The target is a protein-tyrosine-phosphatase from Alphaproteobacteria, an enzyme of the class that removes phosphate groups from tyrosine side chains; the sequence may be one domain of it: MTSSILFVCLGNICRSPSAEAVVRGLAAKQGLPLRLDSAGTGGWHAGEPPYGPMQATGQARGLAMSDLRARQIRVQDFADFDLILAMDDNNLADIEALRPAGDATPLHRFTDYLPEDSRFAGATEVPDPWYSRDFDGALDLIEACAAGLLKSVSGTAGSKGQPRPAG
The binder is a minibinder of 71 residues, and its starting sequence, the first reference, is: MREELERELEELMAMEQRLIDRLYRLHRRIRRQKRAGEPNEEDQQLFARLIREKQAVDERIEEVEYALENQ

Backbone model:
Amino acid sequence: MTSSILFVCLGNICRSPSAEAVVRGLAAKQGLPLRLDSAGTGGWHAGEPPYGPMQATGQARGLAMSDLRARQIRVQDFADFDLILAMDDNNLADIEALRPAGDATPLHRFTDYLPEDSRFAGATEVPDPWYSRDFDGALDLIEACAAGLLKSVSGTAGSKGQPRPAG
Amino acid sequence: MREELERELEELMAMEQRLIDRLYRLHRRIRRQKRAGEPNEEDQQLFARLIREKQAVDERIEEVEYALENQ
């Protein structure tokens, strides 16, 4: 049973703190006791709050993330979390390179949880809005992934939080 | 003065866009190097430096925007 989830992107100032905030809000509404956190594969922003424009977009939707602070993913995270979710393939590769010998912690793309009927069906990454400047689009996709994730986590006793949307 | 601040903001936003474009191209180059097993330390150090420059530009943009709202 999945009880703790780590969301990982490059800098931990746009995509992963947004995913953490969205899932935290949805889990609270469903009464799901999930321990949630986020981290970056790079450490350049360590200690920084989420990127201002990302916070503004989140705030317009009632998402509070101003208390979150960026950090770099650590080897200990594989022991501390039941599930690690990457925002894109570069993140996934960097997380996999950090994985200690013998560790089997589930690691998937966040988009693997998109519902089959989502308008985002088929997406394989959450594009980095730090570059694209499309914070609303990134957050729309994150919300869709979060809904699918929580359906997976809440709907299956014994599931490890790995079910993929049906094709 | 408002006119000076508006001109500075325009210049800062142009600088920001150039940094975003450069960071994007450099990040893609770094990923290609890593996939090829040929990481380049100079490019990685440049990426870190450009991130710090972007942060400084972002901070100044916020200061100017605040000043414009509080004229």

The site on the target combines loop residues L10, W44, H45, E48, Y51 and R133 with helix residues N90, A93, D94, W130 and Y131. It offers aromatic surfaces, acidic groups at E48 and D94, and a basic group at R133. The binder meets it with two helices. In helix 1, E16 hydrogen-bonds to target Y51 and forms a salt bridge with target R133; I20, L23 and Y24 pack around target W130, Y131 and R133; R31 and K34 both pair with target D94, and R31 also contacts target N90. In helix 2, F47 and I51 pack on target W44, K54 reaches target Y51 and W130, and Q55 hydrogen-bonds to target H45 and E48. All structures here, and every gain, loss or null result, are computed estimates, not laboratory measurements.

The first mutant carries L23F, which puts a larger, aromatic side chain in helix 1. It underperforms the reference by a wide margin in silico. In the reference, L23 packs on target W130. With phenylalanine the model finds no placement it can trust, so F23 has no contacts to interpret. The added bulk may be hard to fit here. The reference stays as it was.

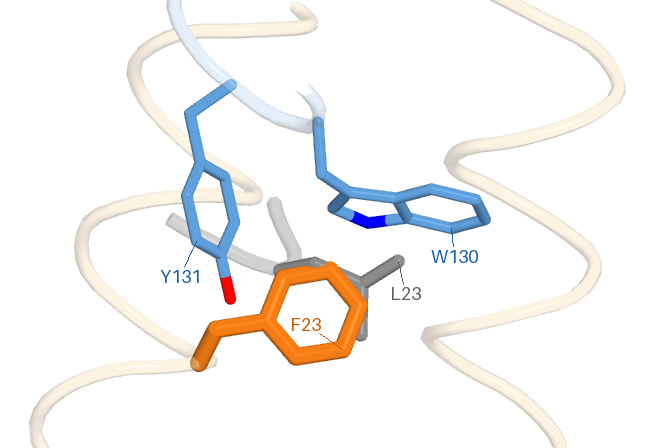
Close-up of L23F, with the old side chain in gray, the new one in orange and target residues W130 and Y131 in blue. Dashes in these pictures mark polar contacts in a single prediction; some don't hold up in repeat predictions, and the text doesn't count them.

The next mutant carries E59R, a charge reversal in helix 2. It outperforms the reference in silico and becomes the new reference. Neither E59 nor R59 holds a steady contact with the target, so the benefit doesn't come from a visible new contact at this position. The one gain appears nearby, where binder Q55 now also hydrogen-bonds to the backbone of target W44. That may contribute, but the contacts don't show how the change at 59 brings it about.

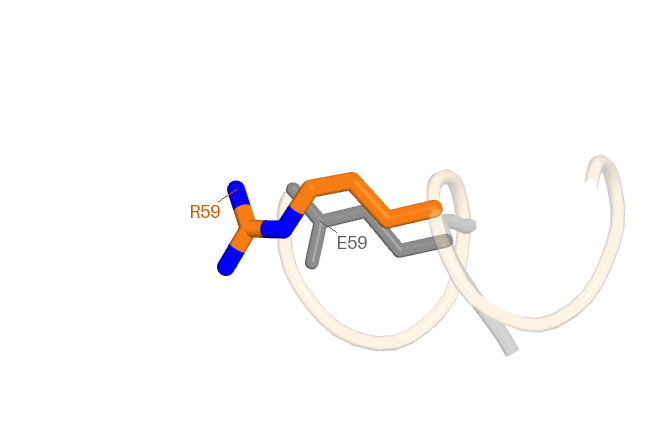
Close-up of E59R, with no target residue close enough to be drawn.

E16H/K34S changes two charged positions in helix 1, and its predicted affinity falls sharply. In the reference, E16 hydrogen-bonds to target Y51 and pairs with target R133, while K34 pairs with target D94. Serine has no charge with which to keep the second pairing, and histidine lacks the negative charge of glutamate. Losing these charges is a plausible cause, but the predicted pose is too uncertain to confirm it, and the pair can't be split into separate effects. The reference is kept.

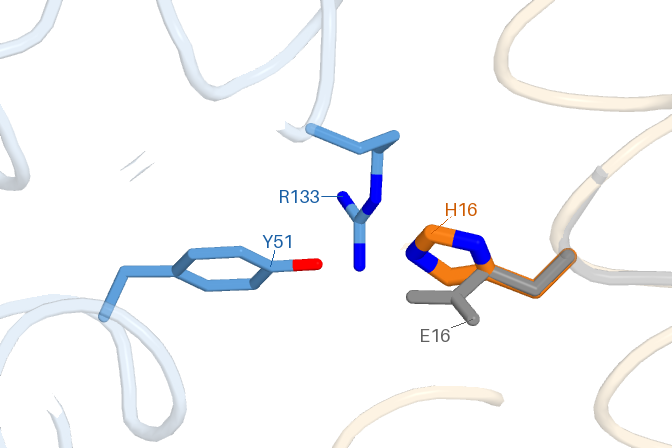
Close-up of E16H, laid onto the earlier design's pose, with target residues Y51 and R133.

E16R/Q55Y alters one position in each helix. This mutant is far inferior by the score, and the reference doesn't change. E16 is the acidic partner of target R133, so arginine would set two positive charges near each other. Q55 is a polar residue that hydrogen-bonds to target H45, E48 and the backbone of W44, and it also packs on H45; tyrosine is bulkier and aromatic. The charge clash at 16 is a likely problem, but no reliable pose emerges, and the share of Q55Y remains unknown.

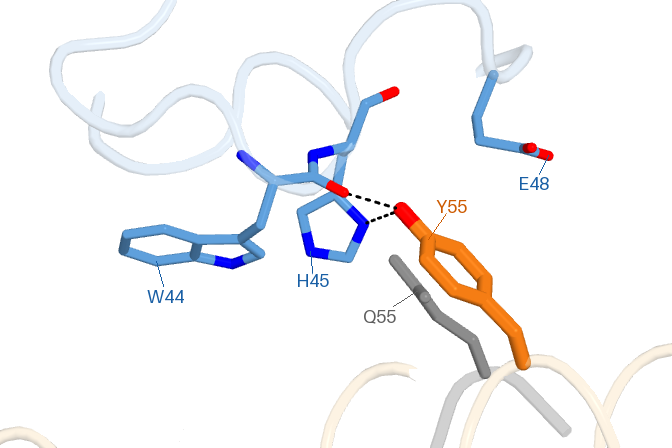
Close-up of Q55Y, with target residues W44, H45 and E48.

K34E stands alone, reversing a charge in helix 1. The predicted effect is strongly negative, so the reference stays in place. K34 forms a salt bridge with target D94 in the reference. Glutamate would bring a second negative charge towards that aspartate, and repulsion is the simplest inference. The model doesn't settle on a dependable arrangement, so the clash itself isn't seen.

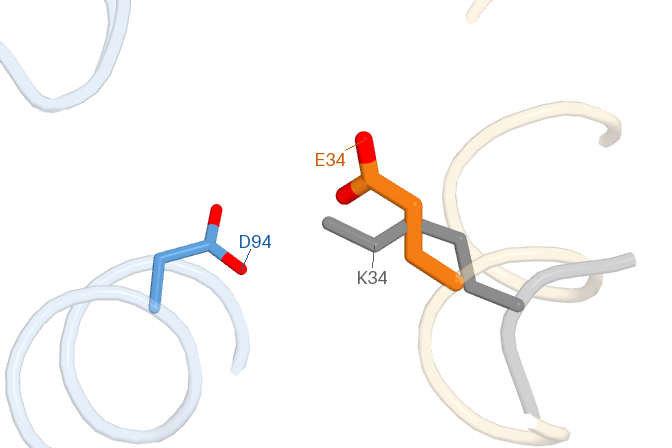
Close-up of K34E, laid onto the earlier design's pose, with target residue D94.

Q55R exchanges a neutral polar side chain in helix 2 for a longer, positively charged one. The mutant scores level with the reference, which is retained. Both side chains hydrogen-bond to the backbone of target W44. Glutamine's hydrogen bonds to target H45 and E48 are replaced by a salt bridge and packing on E48. The new charge pairing probably offsets what is lost, leaving no net predicted gain.

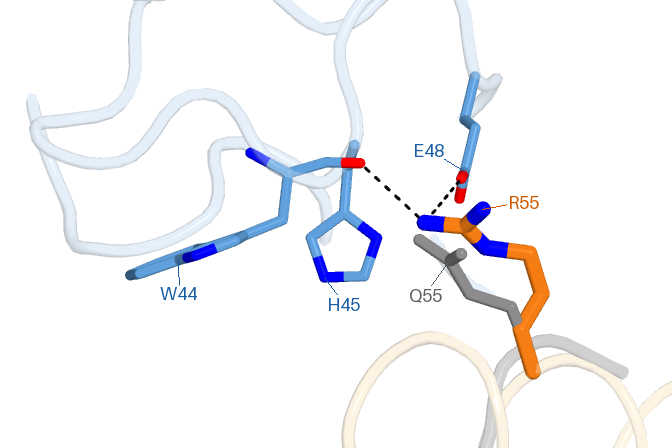
Close-up of Q55R, with target residues W44, H45 and E48.

D58N removes a negative charge from helix 2 while nearly preserving the side chain's size. Predicted affinity drops steeply, and the reference holds. This is surprising from the contacts alone, because D58 only grazes target Y51. The mutant gives no trustworthy pose, so there is no replacement contact to examine. The lost charge may matter, but the interface doesn't show why.

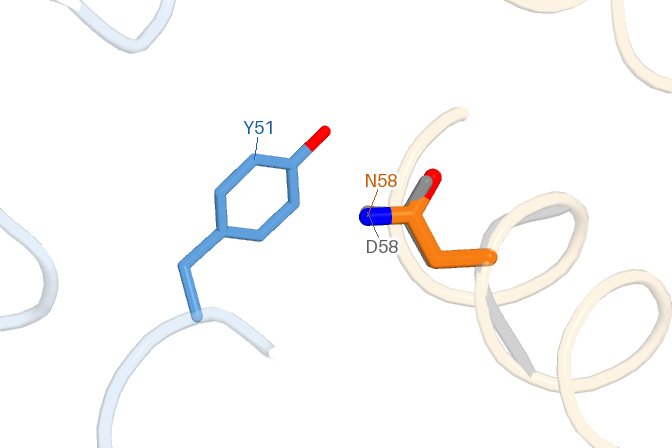
Close-up of D58N, laid onto the earlier design's pose, with target residue Y51.

D58Y tests the same helix 2 position with a large aromatic residue. It too falls far below the reference in silico and is not carried forward. Here the new side chain does find partners: Y58 packs on target Y51 and P53, much more contact than D58 makes. The close approach of binder K54 to the like-charged target R133 also disappears. Both differences look favorable on paper, so the contacts don't explain the result. As with asparagine, the negative charge is gone.

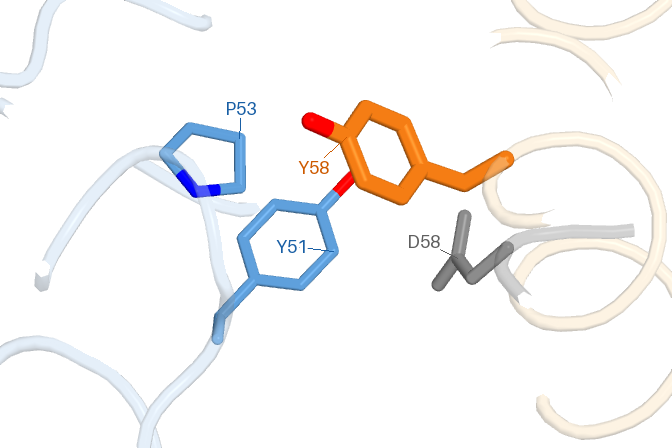
Close-up of D58Y, with target residues Y51 and P53.

E16D/Y66R pairs a shortened acidic side chain in helix 1 with a new positive charge in helix 2. The mutant is superior by the score and replaces the reference. D16 keeps the salt bridge with target R133 but loses the hydrogen bond to target Y51. Position 66 has no steady target contact before or after. Keeping the acidic charge at 16 fits the result, but the contacts show no added interaction to account for the improvement, and the two changes are not tested apart.

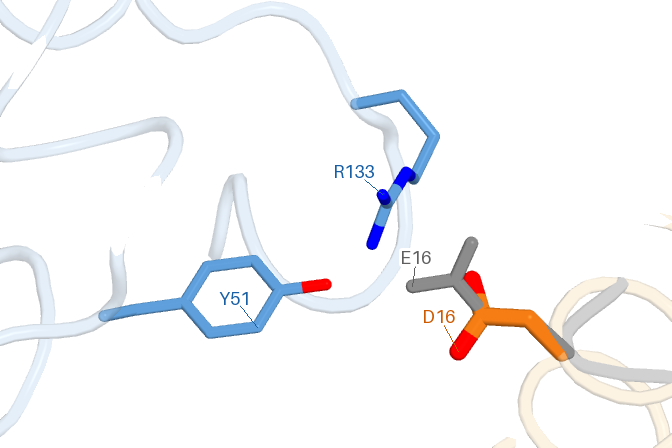
Close-up of E16D, with target residues Y51 and R133.

H27L/I51M changes a polar aromatic residue in helix 1 and a hydrophobic one in helix 2. It performs much worse than the reference in silico, so the reference remains. H27 both hydrogen-bonds to and packs on target Y131, whereas leucine can't form a side-chain hydrogen bond. I51 packs on target W44, and methionine is also hydrophobic but more flexible. The lost polarity at 27 may be part of the trouble, though the pose is unreliable and the changes come together.

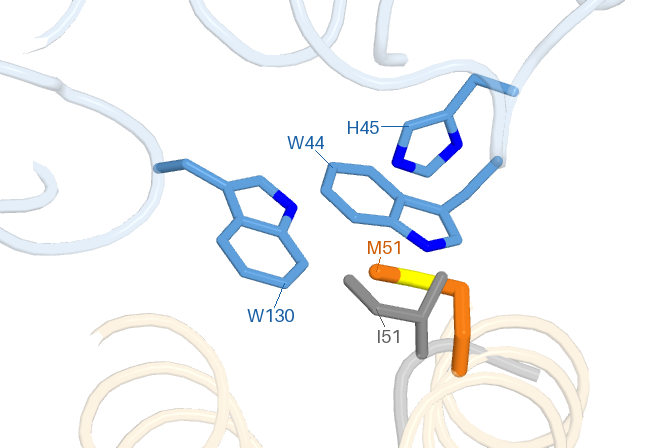
Close-up of I51M, with target residues W44, H45 and W130.

H27T returns to the helix 1 position by itself, with a smaller side chain that is still polar. The predicted effect is again heavily negative, and the reference is unchanged. T27 keeps the hydrogen bond to target Y131 but loses the packing on it. Threonine has no aromatic ring, which suggests that the hydrogen bond alone is not enough here.

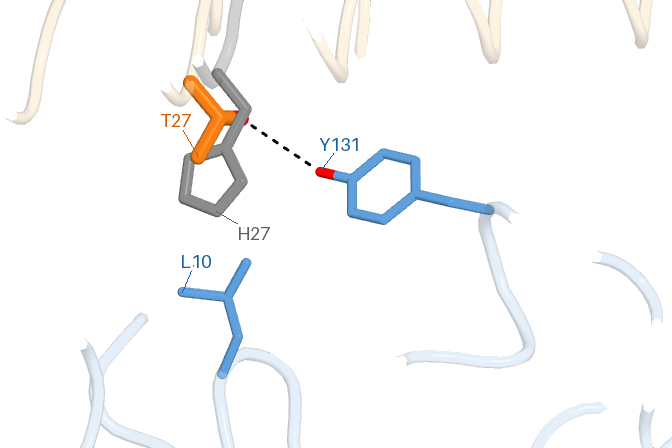
Close-up of H27T, with target residues L10 and Y131.

R31S replaces a long, charged side chain in helix 1 with a short, neutral one. Predicted affinity falls by a large amount, and the reference is kept. R31 hydrogen-bonds to target N90, packs on it, and forms a salt bridge with target D94. S31 retains only the hydrogen bond. The shorter side chain gives up both the packing and the charge pairing, and either loss could contribute.

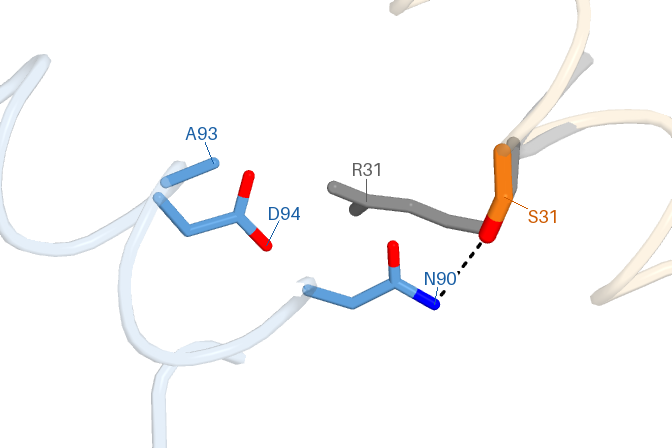
Close-up of R31S, with target residues N90, A93 and D94.

D21N/E69A removes one negative charge from each helix. The mutant is neither better nor worse than the reference by any clear margin, so it is not adopted. None of the old or new side chains at these positions has a steady target contact, which fits a neutral result. In this model binder K34 also loses its salt bridge with target D94, yet the score barely responds. That bridge may therefore not be essential in every context.

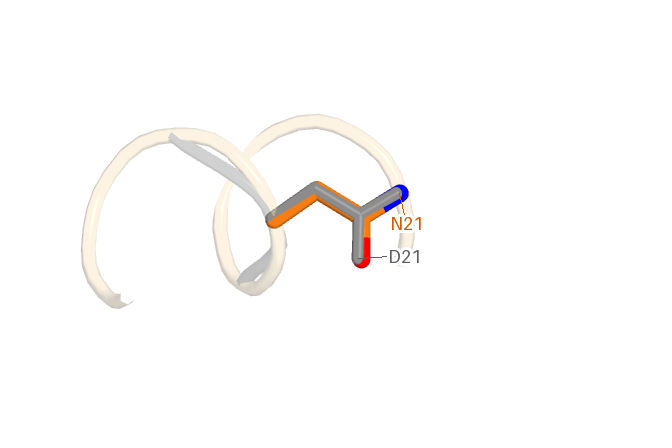
Close-up of D21N, with no target residue close enough to be drawn.

R31E/I51V reverses a charge in helix 1 and trims a hydrophobic side chain in helix 2. Its predicted affinity is about equal to the reference's, which stays. E31 still packs on target N90 but sits near the like-charged D94. V51 keeps the packing on target W44 and adds contact with W130. The packing retained at N90 may help E31 fare better than S31, but the valine could also be compensating, and the combination can't separate these possibilities.

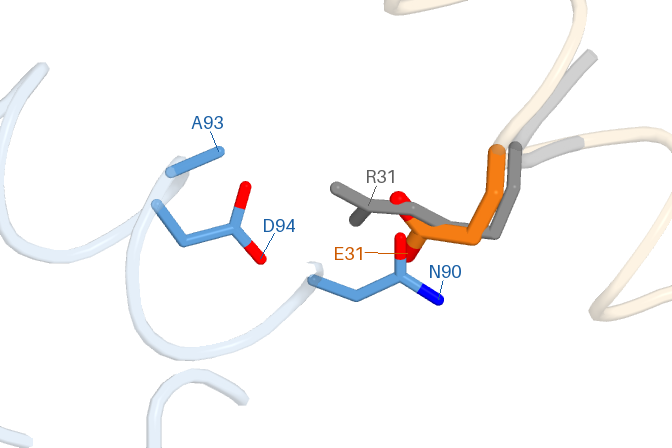
Close-up of R31E, with target residues N90, A93 and D94.

L23I is a subtle change in helix 1, swapping one hydrophobic side chain for another of the same size. Even so, the mutant is far inferior in silico and the reference holds. I23 still packs on target W130, but binder H27 no longer packs on target Y131. Since size and polarity are matched, the different branching of isoleucine is a possible cause, perhaps acting through its neighbor.

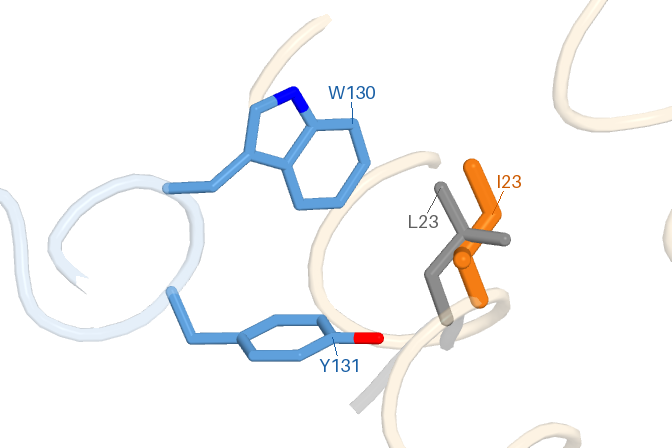
Close-up of L23I, with target residues W130 and Y131.

H27R/D58A puts a long positive side chain in helix 1 and removes a charge from helix 2. It underperforms severely by the score, leaving the reference in place. The predicted pose itself shifts. R27 loses both contacts with target Y131 and instead packs on and pairs with target D94, while A58 only skims target H45. A new salt bridge evidently doesn't rescue this mutant, but the altered pose and the paired changes prevent a finer explanation.

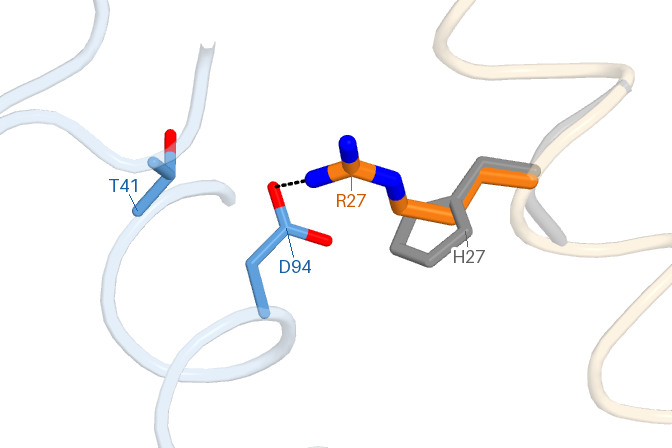
Close-up of H27R, with the old binder laid onto the new pose and target residues T41 and D94.

The overall best design is therefore the reference carrying E59R and E16D/Y66R, which is predicted to be better than the starting design: MREELERELEELMAMDQRLIDRLYRLHRRIRRQKRAGEPNEEDQQLFARLIREKQAVDRRIEEVERALENQ

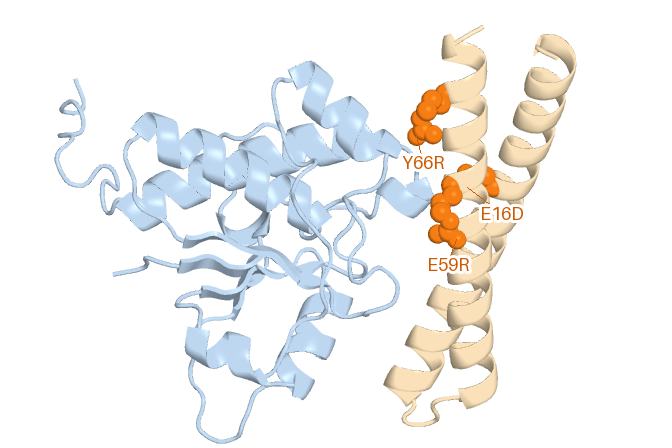
The whole final complex, with the target in pale blue, the binder in pale orange and the side chains that differ from the start as orange spheres.

Taken together, the predictions favor a binder that matches this target's aromatic patches and its charges at the same time. Against target W130, position 23 favors leucine: both phenylalanine and isoleucine are costly, so being hydrophobic is not sufficient. Against target Y131, position 27 favors histidine, which combines packing with a hydrogen bond. Threonine alone fails there, and leucine and arginine fail in combinations. Binder I20, Y24 and F47 complete the packing in the final model, but they are never varied, so their individual importance is untested.

For charge, the predictions favor an acidic residue at position 16, facing target R133, with aspartate present in the improved pair. Near target D94, lysine at 34 is preferred to glutamate, although the neutral mutant that loses this bridge urges caution about the contact itself. Position 31 suits arginine, which reaches both N90 and D94; serine is poor, while glutamate is tolerated only alongside I51V. Position 55 accepts glutamine or arginine near target E48, and tyrosine is unproven because it appears only with E16R.

The predictions also favor keeping aspartate at 58, where every replacement tried accompanies a large loss, for reasons the contacts leave open. Finally, residues outside the direct interface deserve attention: E59R helps without a steady contact of its own, and Y66R belongs to a pair that helps. What to avoid is clearest where single changes speak: reshaping L23, stripping the ring from H27, shortening R31, reversing the charge of K34, or replacing D58.